# Side-chain swaps in an antibody Fv directed at an HTH iclR-type domain

The starting design was an antibody Fv modelled against an HTH iclR-type domain-containing protein from Streptosporangiaceae. Residues are numbered sequentially along the target, heavy chain (HC) and light chain (LC).

Target: MSQMSHETFDLSPDQAAVFQAVSQLESSADGPGHLPQIAREAGVGPERARQVLDELTRELGLVIAMDDPRNPDEGPFYRVQSLR

Starting design: VH: EVQLQESGPSLVKPSQTLSLTCSVTGDLVSHGISSWIRKFPGNKLEYMGYIMYNGNTSYHPSLKSRISITRDTSKNQYYLQLNSVTTEDTATYYCAREDLEYWGQGTSVTVSS VL: DIVLTQSPATLSVTPGDSVSLSCRASQSVSDELHWYQQKSHESPRLLIKYAAYSASGIPSRFSGSGSGTDFTLSINSVETEDFGMYFCQQTNSWPTTFGGGTKLEIK

Backbone model:
């Protein structure tokens, strides 16, 4: 039986960095991150981070974008896919 | 608009293999995560397993010896095979995608002599 | 496996009543608890994800709360279209599991 493992995903360096940033921010005291926080944590520019987040959410299914009802103008926040 | 549709036999004999197809429109099976869920008589739901964008699978431990989930990205379909079925496999089978936001209509399968 | 216990098994109400449905986990599932509605002859419909976040297109009368082991789905002013089965699901631990359901029926 295979199990989902982040080390077995064939991610590009930017995809791995952004994925790790999403995971770290989700576990932090400040909670899940929006795009600017994720870009900073991953060490990539905001435009590149947005592109990578689109790949991770839409194409790979490794990240979930969630609406933030308390701050609708700030865009979604992101969490790691809950299947473990 | 994402749509999923299960297809396959409604009656299977014990010891045979149950084979089901999920046809997907409005999204690519080569993306994301594709799942099979079943509901037994008495409203018990069981998450059977999934296949990911890269082809990796995970299966419910109670099924791992007899379940297979595969896909054909050129047909935009994914499949369930359940070997050596018994009457306890009688259930409604659902395919689902995107953290179970999209479900097929379900297909009823009876395992009976 | 994590066992989810839903109570009550059946809840009889009149349209316009407000109700709460309970889901209790055998061990902590953090906030990874999701709620589904299933009406007769229909597929499940995702209502609430991650304990408290509404899925797309879900009426605001549905809300969720809780964390750890004790979770609640609330329906403010039940409408006739709301009758059916409600299931919780945890995704904190593999295998992901569902509760046994609560049937919401007309009194």
């Amino acid at each position: 039986m295979s199990q989902m493992s982040h080390e077995t995903f064939d991610l590009s360096p930017d995809q791995a960095a952004v994925f790790q940033a999403v995971s770290q921010l989700e576990s932090s005291a400040d909670g899940p991150g929006h795009l600017p926080q994720i870009a900073r944590e991953a060490g990539v520019g905001p435009e590149r981070a947005r592109q990578v987040l689109d790949e991770l959410t839409r194409e790979l299914g490794l990240v979930i974008a969630m609406d933030d009802p308390r701050n609708p103008d700030e865009g979604p926040f992101y969490r790691v896919q809950s299947l473990r | 608009e994402v749509q999923l549709q299960e297809s396959g036999p409604s009656l299977v004999k014990p010891s045979q293999t149950l084979s089901l197809t999920c046809s997907v429109t409005g999204d690519l099976v080569s993306h994301g995560i594709s799942s099979w869920i079943r509901k037994f008589p008495g409203n018990k739901l069981e998450y059977m397993g999934y296949i990911m964008y890269n082809g990796n699978t995970s299966y419910h431990p109670s099924l791992k010896s007899r379940i297979s989930i595969t896909r054909d990205t050129s047909k935009n379909q994914y499949y369930l095979q359940l070997n050596s079925v018994t009457t306890e496999d009688t259930a409604t089978y659902y395919c689902a995608r995107e953290d179970l936001e999209y479900w097929g209509q379900g297909t009823s399968v009876t395992v009976s002599s | 496996d994590i066992v989810l216990t839903q109570s009550p098994a059946t809840l009889s109400v009149t349209p316009g009543d407000s109700v709460s449905l309970s889901c209790r986990a055998s061990q902590s599932v953090s906030d990874e608890l999701h709620w589904y509605q299933q009406k007769s002859h229909e597929s499940p419909r995702l209502l609430i994800k991650y304990a408290a976040y509404s899925a797309s297109g879900i009426p605001s009368r549905f809300s969720g709360s809780g964390s750890g082991t004790d979770f609640t789905l609330s329906i403010n002013s039940v409408e006739t279209e709301d009758f059916g089965m409600y299931f919780c699901q945890q995704t904190n631990s593999w295998p992901t599991t569902f509760g046994g359901g609560t049937k919401l029926e007309i009194k």

On one side, HC H31 and G32 met target helix residue E59, the glycine through a backbone hydrogen bond, while HC Y53 rested on target L60 and L62. On the other, LC Y50 and Y53 covered target strand residues M66, F77 and R79, and LC D31 formed a salt bridge with that arginine. Both chains contacted the target's tail, Q81 to R84. All structures and effects on binding were computed rather than measured.

## LC S54->A

Scoring of LC S54->A placed its predicted binding level with the starting design, which remained the incumbent, or best design so far. Neither side chain at this CDR-L2 position made steady contact with the target.

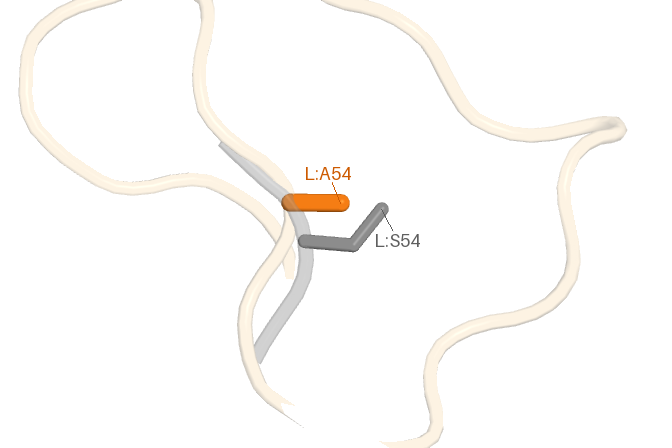
LC S54->A, old side chain gray and new orange, with no target residue (blue in close-ups) near enough to draw. Each close-up shows one of several predicted models, with close polar atoms joined by dashes; only those that persist from model to model count as bonds in the text.

## HC Y53->L / LC W94->F

Computationally, the binder carrying HC Y53->L / LC W94->F bound far less favorably than the incumbent. HC Y53 had covered target L60 and L62, and LC W94 had lain against target R84. Smaller side chains may have weakened either patch, but the variant could not be placed reliably.

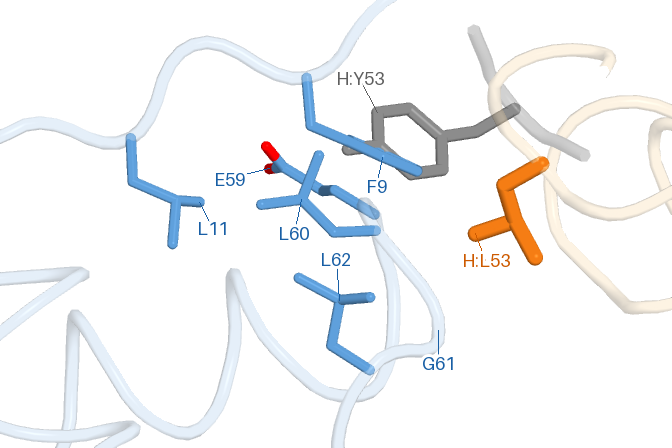
HC Y53->L beside target F9, L60 and L62.

## HC I33->L / LC Y50->N

With HC I33->L / LC Y50->N, predicted affinity decreased sharply relative to the incumbent. HC I33 had contacted target Q81 and L83, and LC Y50 target M66 and R79. No dependable arrangement emerged, so the loss of the aromatic ring was only one possible cause.

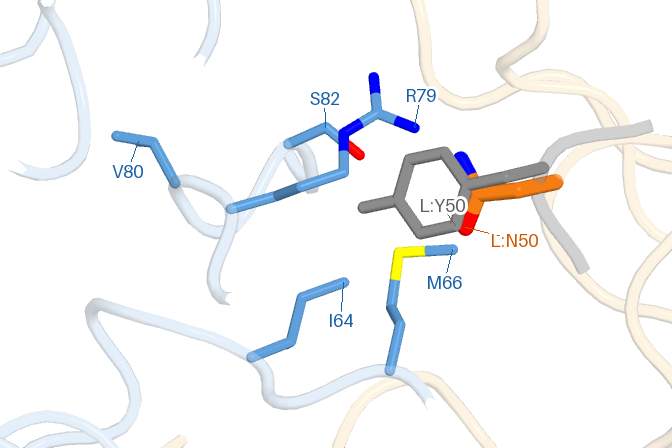
LC Y50->N beside target I64, M66 and R79.

## HC M52->R / HC S58->G / LC S54->A

The affinity of the HC M52->R / HC S58->G / LC S54->A variant was estimated to be higher than the incumbent's, and all three swaps were carried forward. In CDR-H2, methionine had touched target M4, whereas arginine lay against target E7 and F9 and formed a salt bridge with the glutamate. HC G58 grazed target Q3, where serine had made no steady contact, and LC A54 stayed clear.

Nearby, HC Y50 traded contact with target L83 for a hydrogen bond to E7, and HC N56 bonded to the target T8 backbone. The new charge pair was a plausible source of the gain, although this step did not isolate it.

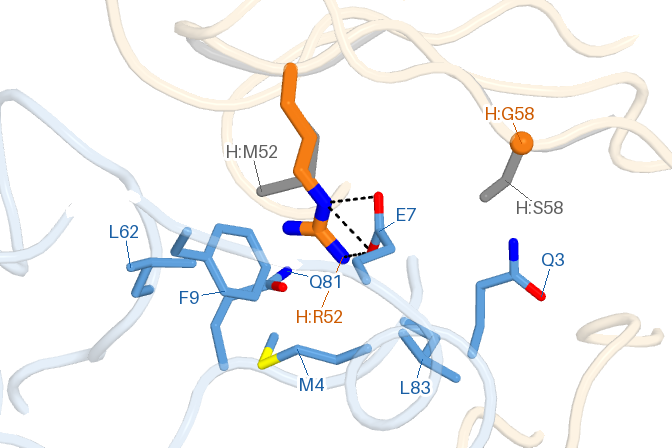
HC M52->R / HC S58->G with target Q3, M4, E7 and F9.

## LC E32->K

Scoring placed LC E32->K above the incumbent in predicted binding, and the swap was kept. The CDR-L1 glutamate had sat near target E26, so reversing its charge probably relieved a repulsion. The lysine rested against target S82, and HC Y53 gained a hydrogen bond to the target F9 backbone.

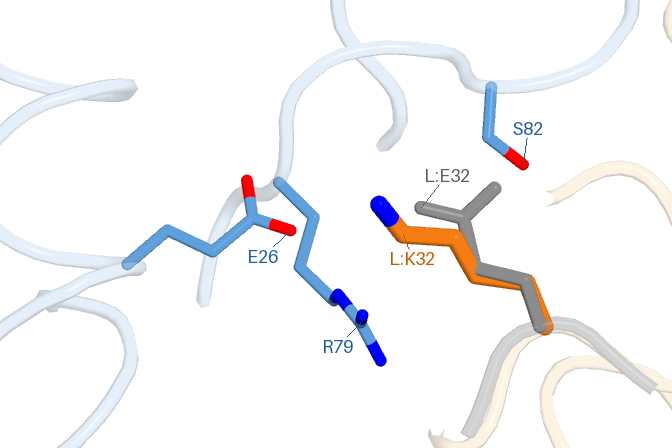
LC E32->K with target E26, R79 and S82.

## HC Y53->F

In the model, the binder carrying HC Y53->F bound less favorably than the incumbent. Phenylalanine contacted target F9, L60 and L62 but lacked the hydroxyl to bond with the F9 backbone. The bond from HC N56 to target T8 also disappeared, suggesting a looser hold on that segment.

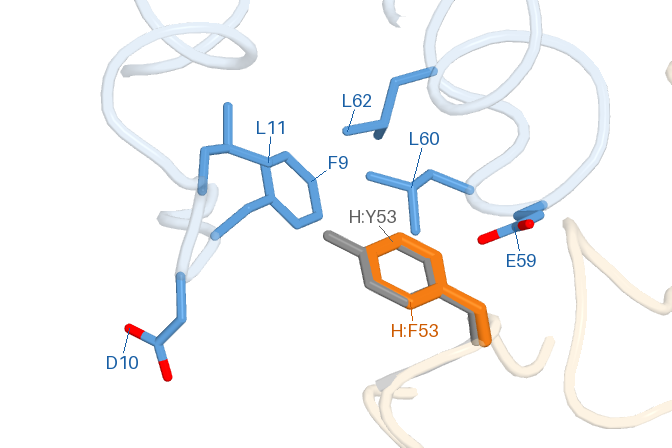
HC Y53->F against target F9, L60 and L62.

## HC E98->G / LC W94->E

With HC E98->G / LC W94->E, predicted affinity increased, and this variant became the incumbent. By then the CDR-L3 tryptophan only grazed target R84; glutamate packed against it and hydrogen-bonded to target H6. In CDR-H3, E98 had made no steady contact, and glycine lightly touched target Q81 and L83.

HC I33 regained target L83 and LC Y50 bonded to the target V80 backbone, while HC Y53, N56 and D99 lost hydrogen bonds. An acid may have suited the arginine's surroundings, and glycine may have made room for the tail, but their contributions could not be separated.

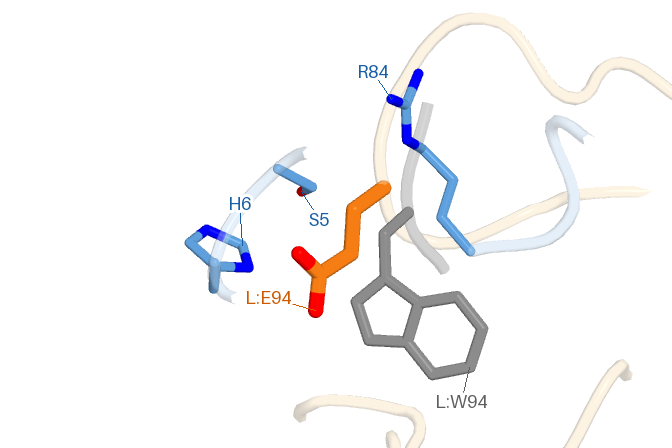
LC W94->E with target S5, H6 and R84.

## HC S35->T / LC Y53->Q / LC S93->N

The affinity of HC S35->T / LC Y53->Q / LC S93->N was estimated to be lower than the incumbent's. LC Y53 had spanned target M66, P69 and F77; glutamine kept M66 and bonded to the D67 backbone but left both rings. The light contact at HC 35 moved from target L83 to R84, and LC 93 lost its own with R84. Reduced nonpolar packing, including that of HC I33 and Y47 on target L83, may have outweighed the new hydrogen bonds.

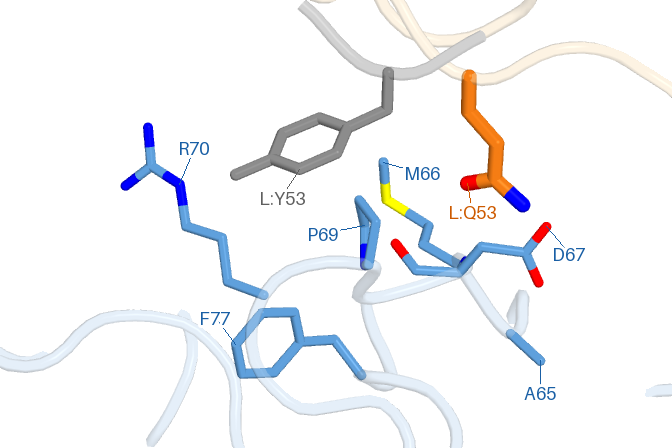
LC Y53->Q with target M66, D67, P69 and F77.

## HC D99->Y

Scoring put the predicted binding of HC D99->Y below the incumbent's. The CDR-H3 aspartate had adjoined target I64, whereas tyrosine reached target G61, Q81 and L83 and bonded to the G61 backbone. Its bulk may have shifted the tail, since HC I33 and Y47 both lost target L83.

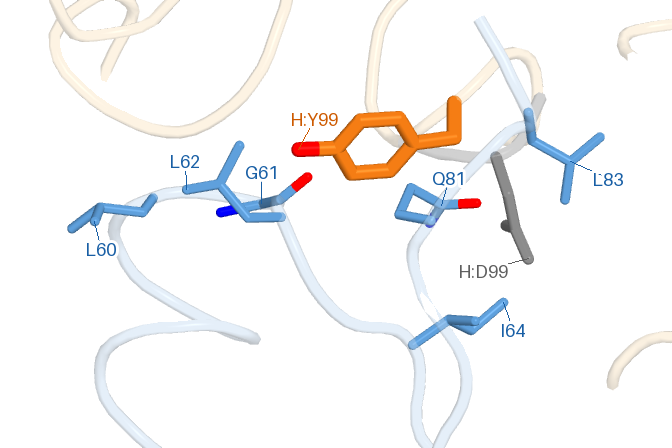
HC D99->Y among target G61, I64, Q81 and L83.

## HC R52->T

Computationally, the binder carrying HC R52->T bound less well than the incumbent. Short, neutral threonine scarcely reached target E7, giving up the salt bridge and the contact with F9, and HC Y50 also parted from E7. A new hydrogen bond from HC N54 to target D10 apparently did not compensate.

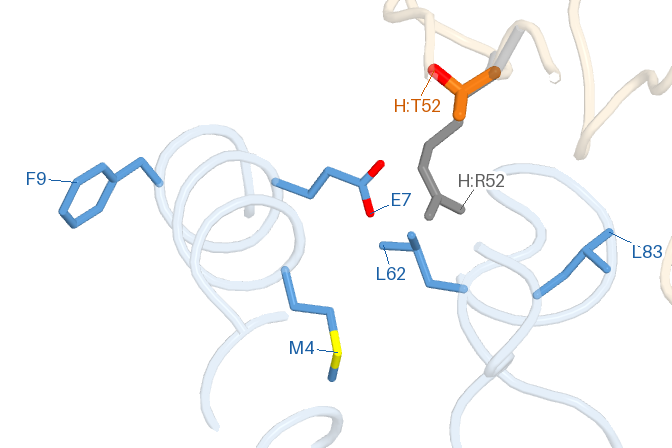
HC R52->T near target E7 and F9.

## HC R52->K

With HC R52->K, predicted affinity decreased relative to the incumbent. Lysine preserved the salt bridge to target E7 but not the packing against E7 and F9, and HC Y50 again lost its hydrogen bond. Charge alone thus seemed insufficient, and arginine's broad, flat guanidinium group probably mattered too.

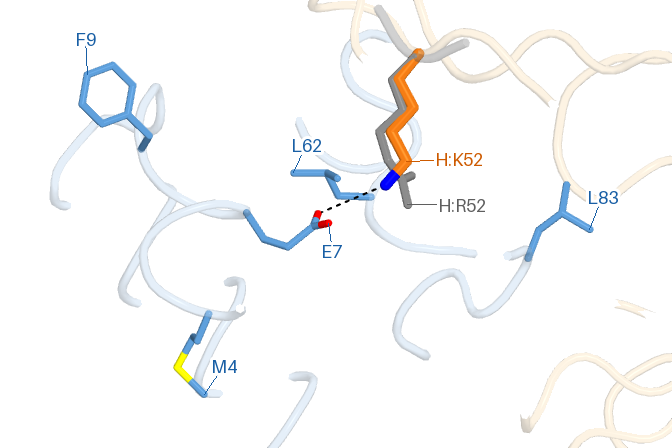
HC R52->K near target E7 and F9.

## HC Y53->F / LC Y50->F / LC S93->M

The affinity of HC Y53->F / LC Y50->F / LC S93->M was estimated to be close to that of the incumbent, which was retained. LC F50 still covered target I64, M66 and R79, though without the tyrosine's hydrogen bonds to V80 and S82. LC M93, like serine, only brushed target R84.

HC F53 kept target F9, L60 and L62. The incumbent's tyrosine no longer bonded to the F9 backbone, which may explain why a previously costly swap was tolerated, although its companions could have masked a loss.

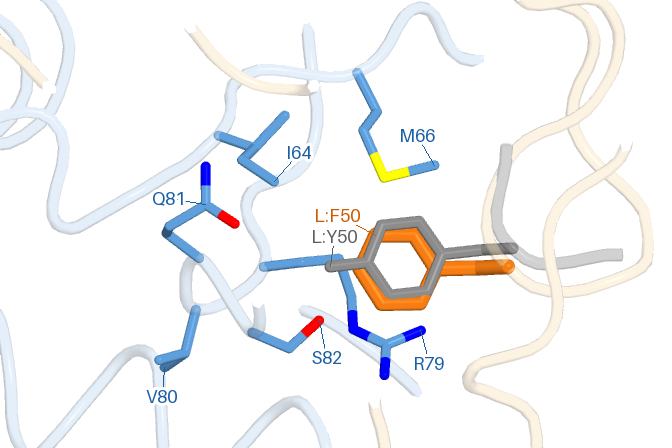
LC Y50->F with target I64, M66, R79, V80 and S82.

## HC Y50->V / HC G98->A / LC Q89->L

Scoring placed HC Y50->V / HC G98->A / LC Q89->L below the incumbent in predicted binding. Valine lost the tyrosine's packing and hydrogen bond with target E7 and merely grazed R84. HC A98 and LC L89 gave up their predecessors' faint contacts with the tail. Backbone bonds to target R84 also broke, and LC K32 approached the like-charged target R79, so several causes were possible.

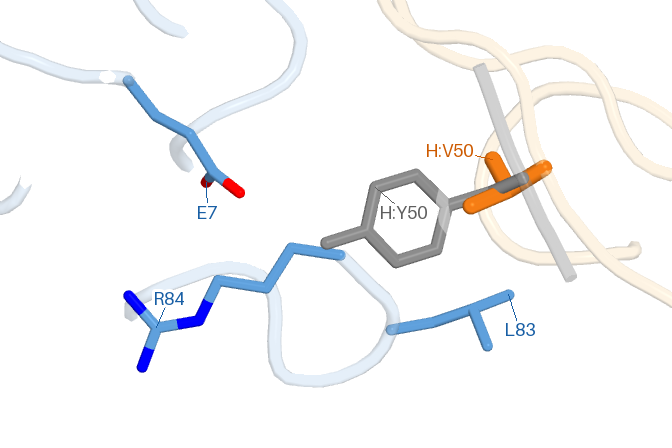
HC Y50->V with target E7, L83 and R84.

## HC G32->I / LC D31->W / LC Y50->M

As modelled, the binder carrying HC G32->I / LC D31->W / LC Y50->M bound much less favorably than the incumbent. The original residues had supplied, respectively, the backbone bond to target E59, the salt bridge to R79 and the aromatic cover of the strands. Disturbing any of these could have been costly, but the variant's placement was too uncertain to interpret.

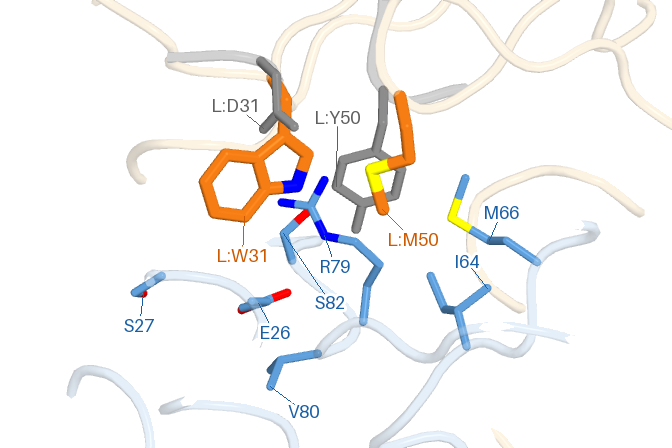
LC Y50->M / LC D31->W laid onto the earlier design's pose, near target E26, M66 and R79.

## LC Y50->W

With LC Y50->W, predicted affinity roughly matched the incumbent's, and the swap was not adopted. Tryptophan kept the packing on target I64, M66 and R79 but lost the hydrogen bonds to V80 and S82. The aromatic face appeared more important than the hydroxyl, although new bonds from HC R52 and D99 to the target's tail may have compensated.

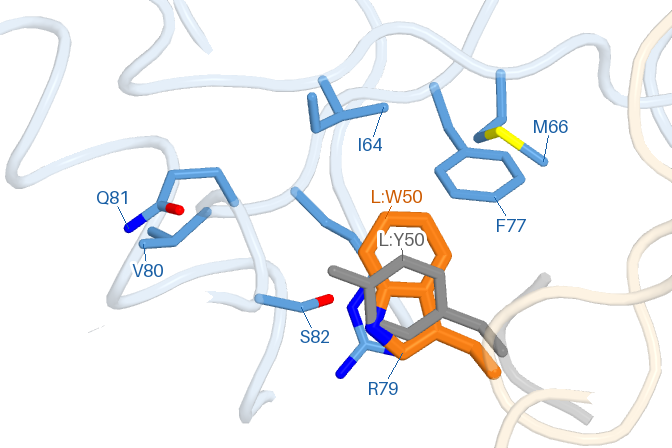
LC Y50->W against target I64, M66 and R79.

## HC G32->S / HC R52->I / LC Y50->T

The affinity of HC G32->S / HC R52->I / LC Y50->T was estimated to be far lower than the incumbent's, and no trustworthy complex was obtained. Isoleucine could not ion-pair with target E7, threonine offered no ring for the strands, and serine may have crowded the backbone contact with target E59. Their separate effects remained unknown.

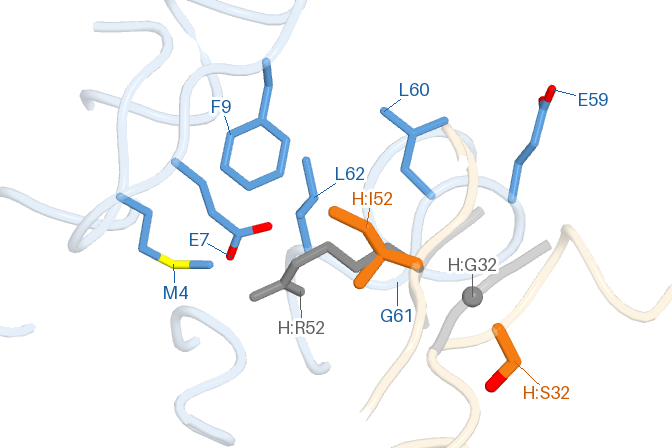
HC R52->I / HC G32->S laid onto the earlier design's pose, near target E7, F9 and E59.

## LC S93->Y

Scoring left LC S93->Y level with the incumbent in predicted binding, so serine stayed. Both residues only skimmed target R84, suggesting that the ring found little additional surface to cover.

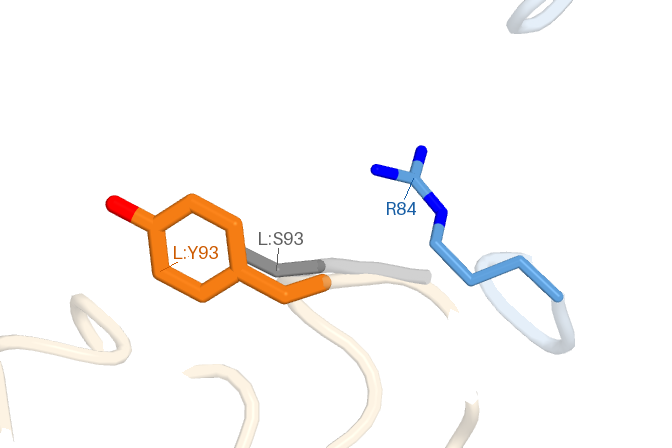
LC S93->Y beside target R84.

## The resulting design and the target's preferences

The best design was that of step 7, carrying HC M52->R / HC S58->G / HC E98->G / LC E32->K / LC S54->A / LC W94->E. Its predicted binding was far better than that of the start, and its interface was modelled with confidence.

Final design: VH: EVQLQESGPSLVKPSQTLSLTCSVTGDLVSHGISSWIRKFPGNKLEYMGYIRYNGNTGYHPSLKSRISITRDTSKNQYYLQLNSVTTEDTATYYCARGDLEYWGQGTSVTVSS VL: DIVLTQSPATLSVTPGDSVSLSCRASQSVSDKLHWYQQKSHESPRLLIKYAAYAASGIPSRFSGSGSGTDFTLSINSVETEDFGMYFCQQTNSEPTTFGGGTKLEIK

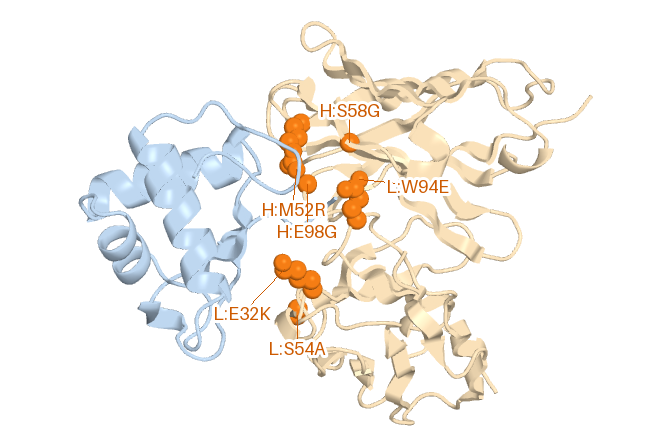
The final complex, with the target pale blue, the binder pale orange and side chains that differ from the start as orange spheres.

At target E7 and F9, the predictions favored arginine at HC 52 over lysine or threonine, with HC Y50 bonding to the same glutamate. Over the target strands they favored aromatic residues: tyrosine at LC 53, and tyrosine, tryptophan or probably phenylalanine at LC 50. Tyrosine was the safer ring at HC 53, against target F9, L60 and L62. Every variant that removed one of these rings fared worse, though always alongside other swaps. The same caution applied to replacing HC G32 at target E59 or LC D31 at target R79.

Near target E26, lysine was preferred to glutamate at LC 32. The favored design also placed LC E94 by target H6 and R84, held R84 through CDR-L3 backbone bonds, and surrounded target L83 with HC I33, Y47 and L100 and LC T91, with glycine at HC 98. LC 54 and 93 tolerated the single swaps tried. Overall, the predictions argued against like charges in close proximity, a bulky ring at HC 99, and new hydrogen bonds gained at the expense of packing around target L83.